# Antibody mutations at a helical face of a DUF3194 protein

The binder covered a mostly helical surface of a DUF3194 domain-containing protein from Methanobacteriaceae, where aromatic and aliphatic side chains lay among serines and acidic residues. All structures and binding changes described here were computed, not measured.

Target sequence: MKKLKSLNQEELDEISDFLSSTAIDYILSKVSSKELLDIDVNIEISYKTELDVDMSIALDFDEFSSCNNELINQTIDISLSALDSFLDSYRE

Starting antibody Fv: VH: QVHLQQSGAELMKPGASVKISCKATGYTFTHYPIEWVKQRPGHGLEWLGEIATKRGVTHYNEKFKGKATFTTDTSSNTAYMQLSSLTSEDSAVYYCSRNTYYIPMPYWGQGTSVTVSS VL: DIVMTQATPSIPVTPGESVSISCRSNKSLLDRYGFSDLYWFLQRPGQSPRLLIFRASFRASGVPDRFSGSGSGTAFTLRISRVEAADVGIYFCLQGFEKPYTFGAGTKLELK

The prefixes H: and L: mark the binder's heavy and light chains, and unprefixed residues belong to the target. Numbering is sequential along each chain. Each round mutated the template, meaning the best design up to that point.

## Round 1: H:A52V

H:Ala52, in CDR-H2, only grazed Ser89. The predicted binding call for H:A52V was a gain, and the mutation entered the template. Valine packed against Ser89, although H:His59 lost its packing on Asp88. The larger, branched side chain probably filled a small gap.

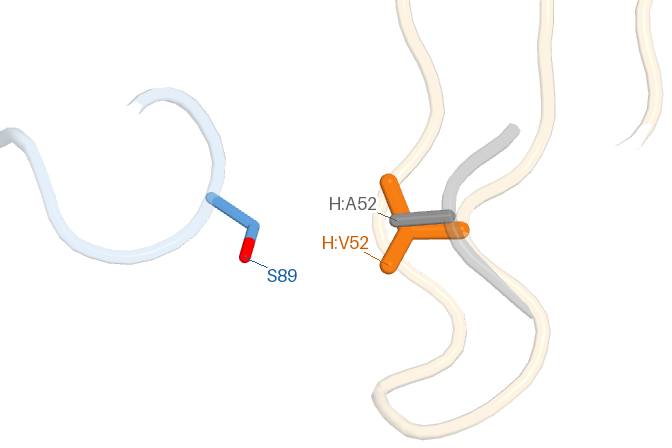
H:A52V beside Ser89, with the old side chain gray, the new one orange and target residues blue, as in all close-ups. Throughout, dashed lines are the polar contacts of just the one model drawn; the text goes by what most predictions agree on, which may be fewer bonds.

## Round 2: H:Y32L

H:Tyr32, in CDR-H1, had no stable contact with the target. With H:Y32L, predicted binding improved over the template, and the mutation was kept. Leucine packed against Phe18, H:His31 reached Phe86, and H:His59 regained Asp88. H:Tyr101 traded Ser85 and Phe86 for Ser21. A compact hydrophobic residue seemingly suited this phenylalanine patch better than a long phenol.

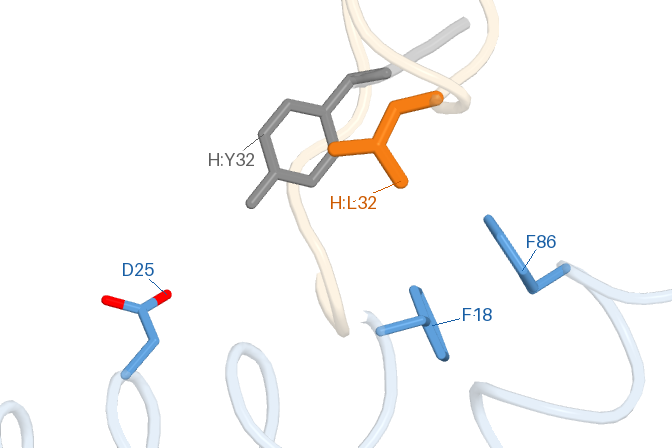
H:Y32L with Phe18, Asp25 and Phe86.

## Round 3: H:Y101M

H:Tyr101, in CDR-H3, lay across Phe18, Ser21, Thr22 and Asp25. The prediction classed H:Y101M as strongly affinity-reducing, and the template stood. The variant could not be placed reliably, so its contacts were unknown. Flexible methionine may have been a poor substitute for a broad, rigid ring.

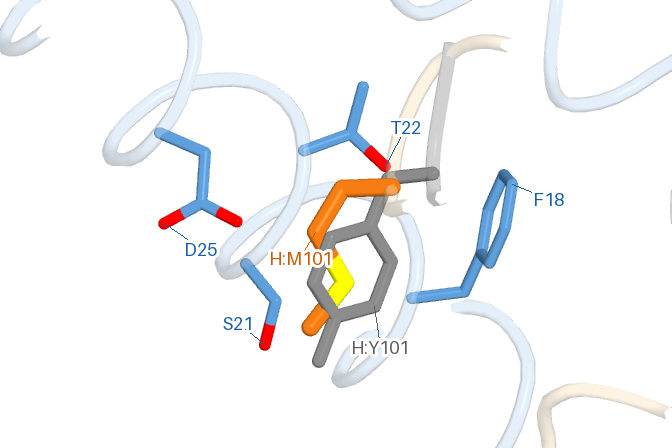
H:Y101M with Phe18, Ser21, Thr22 and Asp25.

## Round 4: L:Y33W + L:F35Y

In CDR-L1, L:Tyr33 rested on Leu80 and Ser81, and L:Phe35 on Asp77, Ile78 and Ser81. The expected effect of L:Y33W + L:F35Y was weaker binding, so the pair was dropped. Tryptophan kept the old packing and added hydrogen bonds to Asp84 and the Leu80 backbone. The new tyrosine held Asp77 and Ile78 but lost Ser81. Extra hydrogen bonds did not ensure a better design, though neither mutation could be blamed alone.

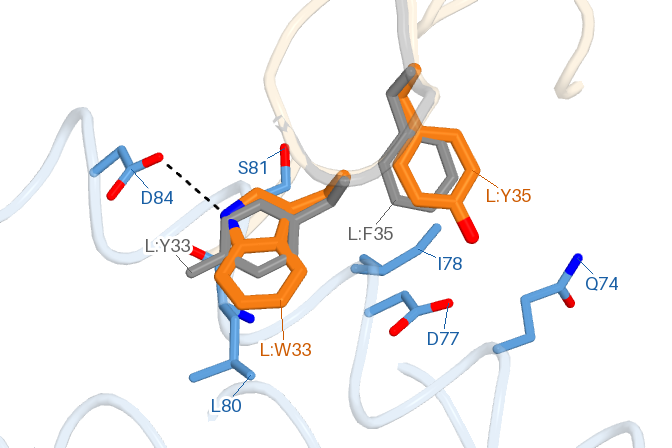
L:Y33W + L:F35Y with Asp77, Ile78, Leu80, Ser81 and Asp84.

## Round 5: L:F35Y + L:R55F

L:Phe35 covered Asp77, Ile78 and Ser81, while L:Arg55 in CDR-L2 hydrogen-bonded to Ser81. The computed binding call for L:F35Y + L:R55F was a loss, and neither was retained. Both new rings touched Ile78, and the tyrosine also Asp77, but both positions lost Ser81. H:Leu32 also left Phe18, and H:Tyr102 lost a hydrogen bond to Ser29. A looser hold on Ser81 may have contributed. L:F35Y, shared with round 4, was suspect but not isolated.

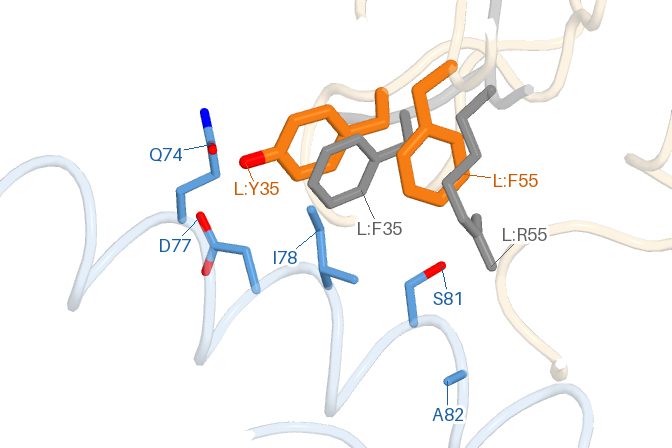
L:F35Y + L:R55F with Asp77, Ile78 and Ser81.

## Round 6: H:L32N + L:D31Q

H:Leu32 touched Phe18, and L:Asp31 in CDR-L1 hydrogen-bonded to Ser81. With H:L32N + L:D31Q, predicted binding deteriorated sharply versus the template, which stayed in place. Neither new residue held a stable contact. H:His31 lost Phe86, H:Val52 lost Ser89, and H:Arg55 lost its bond to the Ser89 backbone, although the CDR-H3 tyrosines gained contacts. Removing hydrophobic packing and a polar anchor together was the likely cost.

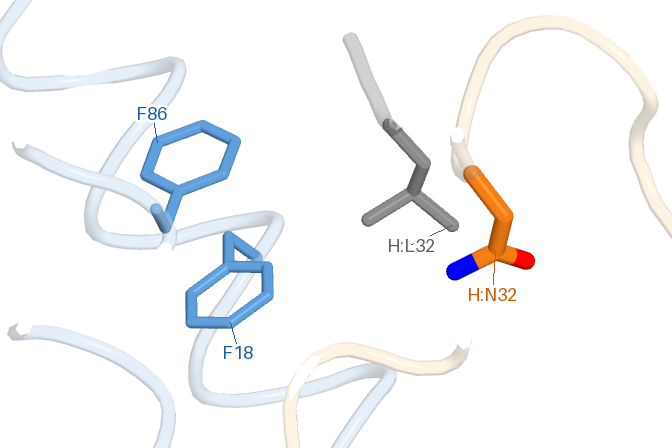
H:L32N with Phe18 and Phe86.

## Round 7: H:T30P + L:D37L

Neither H:Thr30 in CDR-H1 nor L:Asp37 in CDR-L1 touched the target consistently. The prediction classed H:T30P + L:D37L as affinity-enhancing, and both joined the template. Proline made no lasting contact, and leucine only brushed Ser81. Elsewhere, H:Leu32 gained Phe86, L:Arg55 gained Ile78, and H:His59 hydrogen-bonded to the Asp88 backbone. The benefit was probably indirect: proline may have stiffened its loop, or leucine may have helped by removing a charge near an acidic surface.

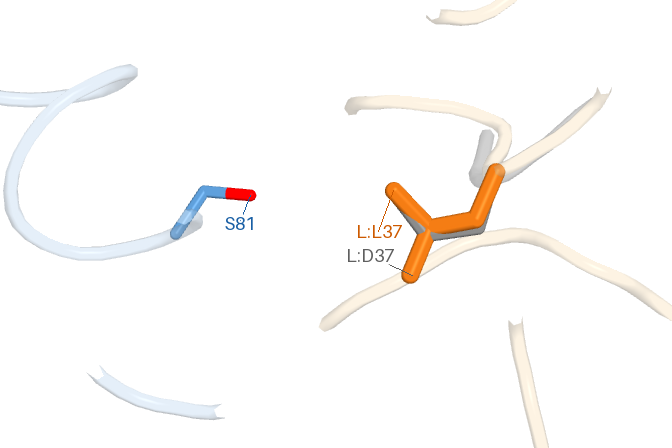
L:D37L beside Ser81.

## Round 8: L:F58W

L:Phe58, in CDR-L2, skimmed Tyr26, Lys30 and Gln74. L:F58W was expected to make binding neither stronger nor weaker, and it was not adopted. Tryptophan packed against Tyr26 and Ile78. These contacts did not explain the lack of benefit.

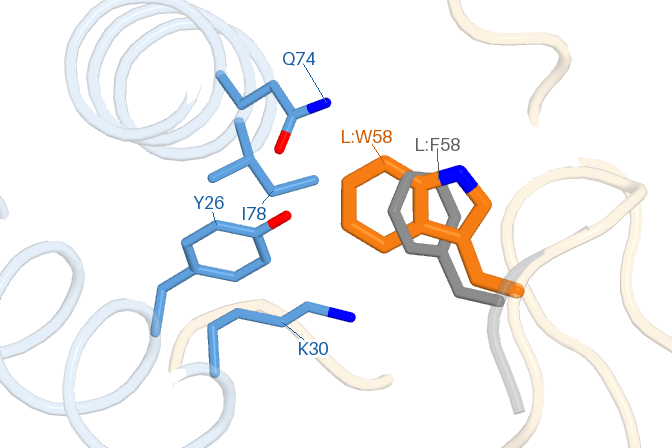
L:F58W with Tyr26, Lys30, Gln74 and Ile78.

## Round 9: H:Y102A + L:Y33F

H:Tyr102, in CDR-H3, packed against Thr22, Asp25, Tyr26 and Ile78 and hydrogen-bonded to Ser29. L:Tyr33 lay on Leu80 and Ser81. The predicted binding call for H:Y102A + L:Y33F was a loss, leaving the template unchanged. Alanine only grazed Thr22 and Ala82, and H:Arg55 stopped packing on Ser89. Phenylalanine preserved its position's contacts, which made the missing CDR-H3 ring the likelier cause.

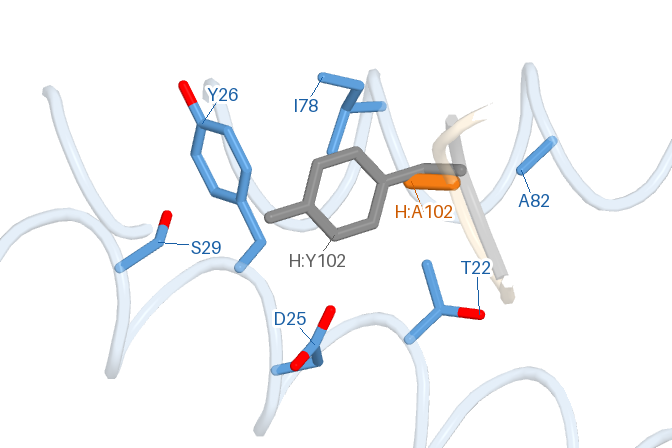
H:Y102A with Thr22, Asp25, Tyr26, Ser29, Ile78 and Ala82.

## Round 10: H:Y101R + L:L37Y

H:Tyr101 covered Phe18, Ser21, Thr22 and Asp25, while L:Leu37 scarcely reached Ser81. With H:Y101R + L:L37Y, modelled binding deteriorated versus the template, and the pair was discarded. Arginine kept most of the packing and formed a salt bridge with Asp25. The new tyrosine hydrogen-bonded to the side chain and backbone of Ser81, but H:Leu32 lost Phe18. The polar bonds may not have repaid the cost of stripping water from either new group.

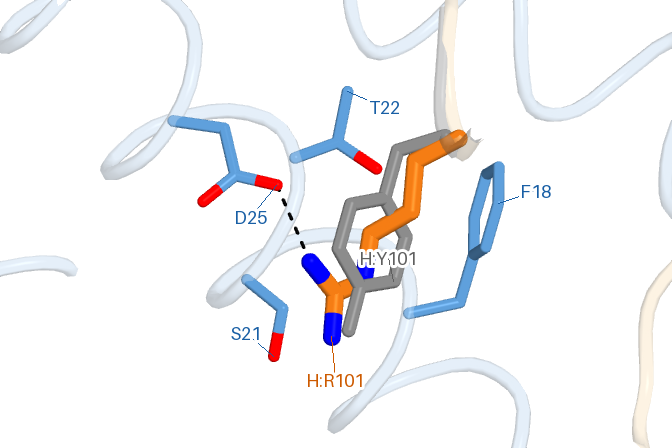
H:Y101R with Phe18, Ser21, Thr22 and Asp25.

## Round 11: H:R55M

H:Arg55, in CDR-H2, hydrogen-bonded to the side chain and backbone of Ser89, packed against Ser89 and Tyr90, and sat near the like charge of Lys5. The prediction classed H:R55M as affinity-reducing, so arginine stayed. Methionine retained only Tyr90. Losing a charged hydrogen-bond donor apparently outweighed any relief from repulsion.

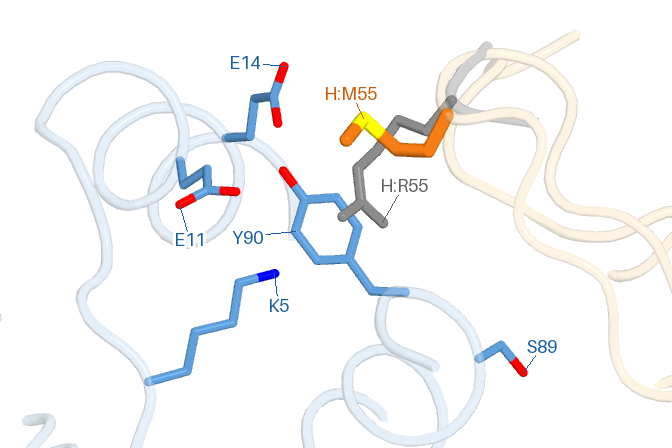
H:R55M with Lys5, Glu11, Glu14, Ser89 and Tyr90.

## Round 12: H:R55L

Leucine next replaced the same arginine beside Ser89 and Tyr90. The expected effect of H:R55L was weaker binding, and the template was retained. Leucine touched only Tyr90, and H:Val57 lost Ser89, although H:His31 gained a hydrogen bond to Glu14. Hydrophobic packing alone again seemed insufficient here.

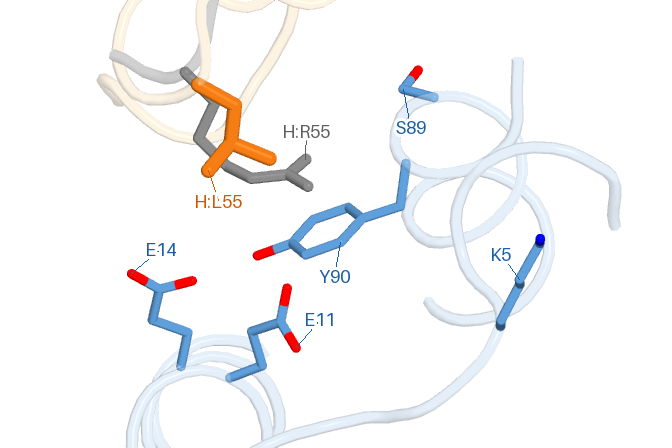
H:R55L with Lys5, Glu11, Glu14, Ser89 and Tyr90.

## Round 13: L:Y33D

The ring of L:Tyr33 rested against Leu80 and Ser81. The computed binding call for L:Y33D was a large loss, and the mutation was rejected. No dependable model of the complex emerged. Aspartate plausibly gave up the packing on Leu80 while bringing negative charge near Asp77 and Asp84.

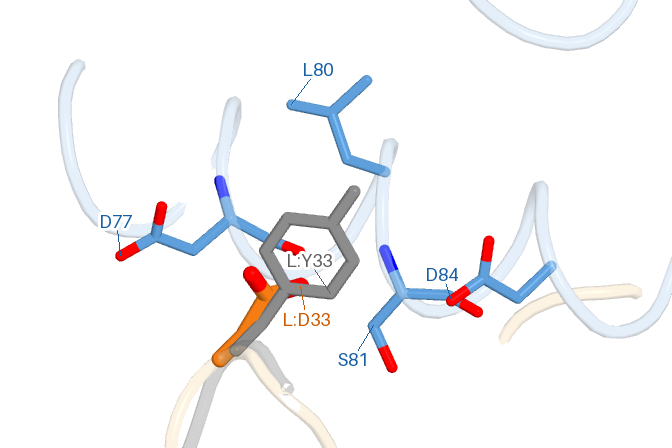
L:Y33D laid onto the template's pose, with Asp77, Leu80, Ser81 and Asp84.

## Round 14: H:Y102R + L:F58I

H:Tyr102 spanned Thr22, Asp25, Tyr26, Ser29 and Ile78, whereas L:Phe58 lightly touched Tyr26, Lys30 and Gln74. With H:Y102R + L:F58I, predicted binding fell far below that of the template, and neither was kept. The variant's placement was too uncertain to assign contacts. Replacing the well-packed tyrosine with a charged residue was the likelier problem, but the effects were not separated.

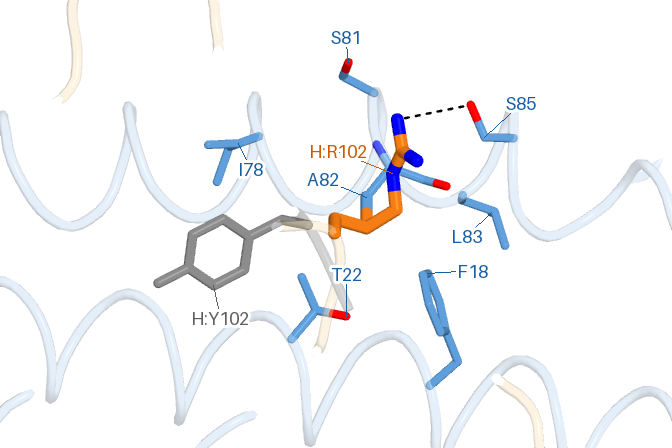
H:Y102R with Phe18, Thr22, Ile78, Ser81 and Ala82.

## Round 15: L:Y33F

This mutation removed only the hydroxyl from L:Tyr33, which lay on Leu80 and Ser81. The prediction classed L:Y33F as affinity-neutral, and tyrosine remained. Phenylalanine made the same contacts, suggesting that the ring did the work. This also pointed to H:Y102A as the source of the loss in round 9.

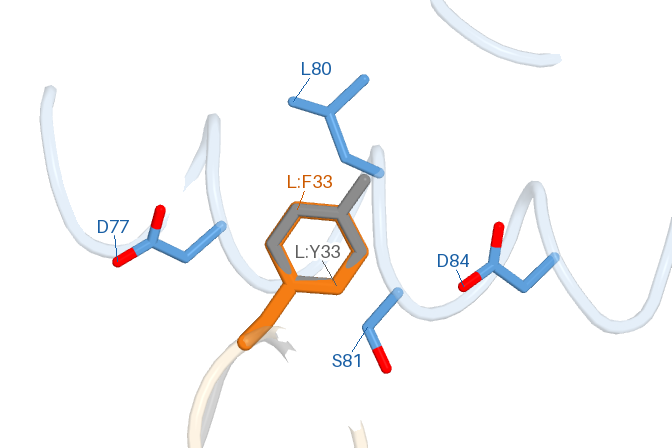
L:Y33F with Asp77, Leu80, Ser81 and Asp84.

## Round 16: H:R55K

H:Arg55 engaged Ser89 and Tyr90, close to Lys5. H:R55K was expected to leave binding about as strong as before, and the template stood. Lysine gave up Ser89 but kept Tyr90 and formed a salt bridge with Glu14. Compared with methionine and leucine, it suggested that a long cationic side chain mattered more than any particular polar partner.

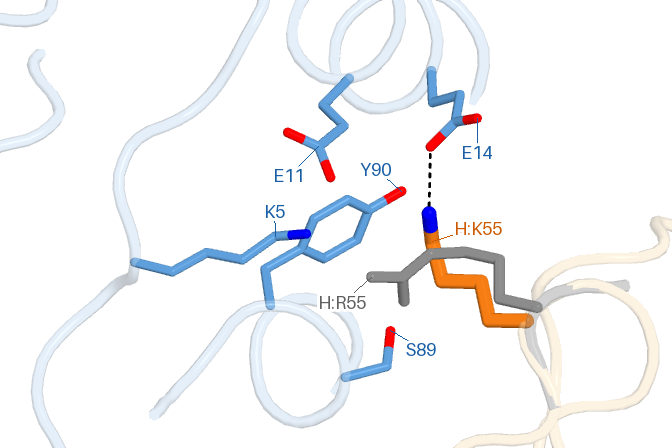
H:R55K with Lys5, Glu11, Glu14, Ser89 and Tyr90.

## Round 17: L:D31T

L:Asp31 formed a hydrogen bond with Ser81. The predicted binding call for L:D31T was a loss, so aspartate was kept. Threonine barely reached Ser81. H:Arg55 also lost its packing on Ser89, H:His59 its bond to the Asp88 backbone, and L:Arg55 its contact with Ile78. The aspartate's bond may have helped seat the wider interface.

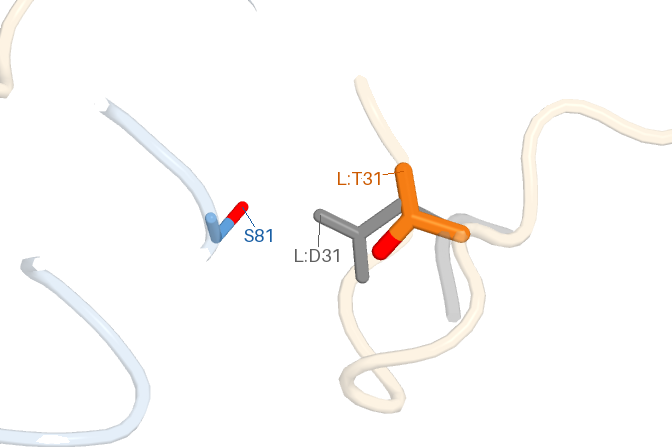
L:D31T beside Ser81.

## The final design

The best design carried H:T30P + H:Y32L + H:A52V + L:D37L. It was predicted to bind far better than the starting antibody, and its interface was modelled with confidence.

Final sequence: VH: QVHLQQSGAELMKPGASVKISCKATGYTFPHLPIEWVKQRPGHGLEWLGEIVTKRGVTHYNEKFKGKATFTTDTSSNTAYMQLSSLTSEDSAVYYCSRNTYYIPMPYWGQGTSVTVSS VL: DIVMTQATPSIPVTPGESVSISCRSNKSLLDRYGFSLLYWFLQRPGQSPRLLIFRASFRASGVPDRFSGSGSGTAFTLRISRVEAADVGIYFCLQGFEKPYTFGAGTKLELK

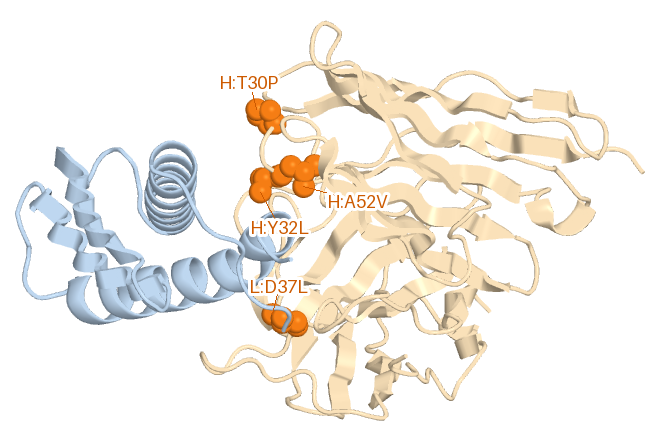
The final complex, with the target pale blue, the binder pale orange and side chains that differ from the start as orange spheres.

## What the predictions favored

The predictions favored aromatic rings across the helices: H:Tyr101 on Phe18 and its neighbors, H:Tyr102 between Thr22 and Ile78, and tyrosine or phenylalanine at L:33 on Leu80. L:Phe35 covered Asp77 and Ile78, though it was never tested alone. Compact hydrophobic residues suited H:32, beside Phe18 and Phe86, and H:52, near Ser89. H:Pro30 and L:Leu37 were supported only as a pair.

Among polar contacts, the predictions favored L:Asp31 bonded to Ser81 and arginine or lysine at H:55. The final model also retained L:Arg55 on Ser81, H:His59 on Asp88, and untested salt bridges from L:Arg32 to Asp84 and L:Lys99 to Asp88.

They argued against removing the CDR-H3 rings, placing an acid at L:33, making H:55 hydrophobic or giving up the bonds to Ser81. New hydrogen bonds or a larger ring did not by themselves improve predicted binding.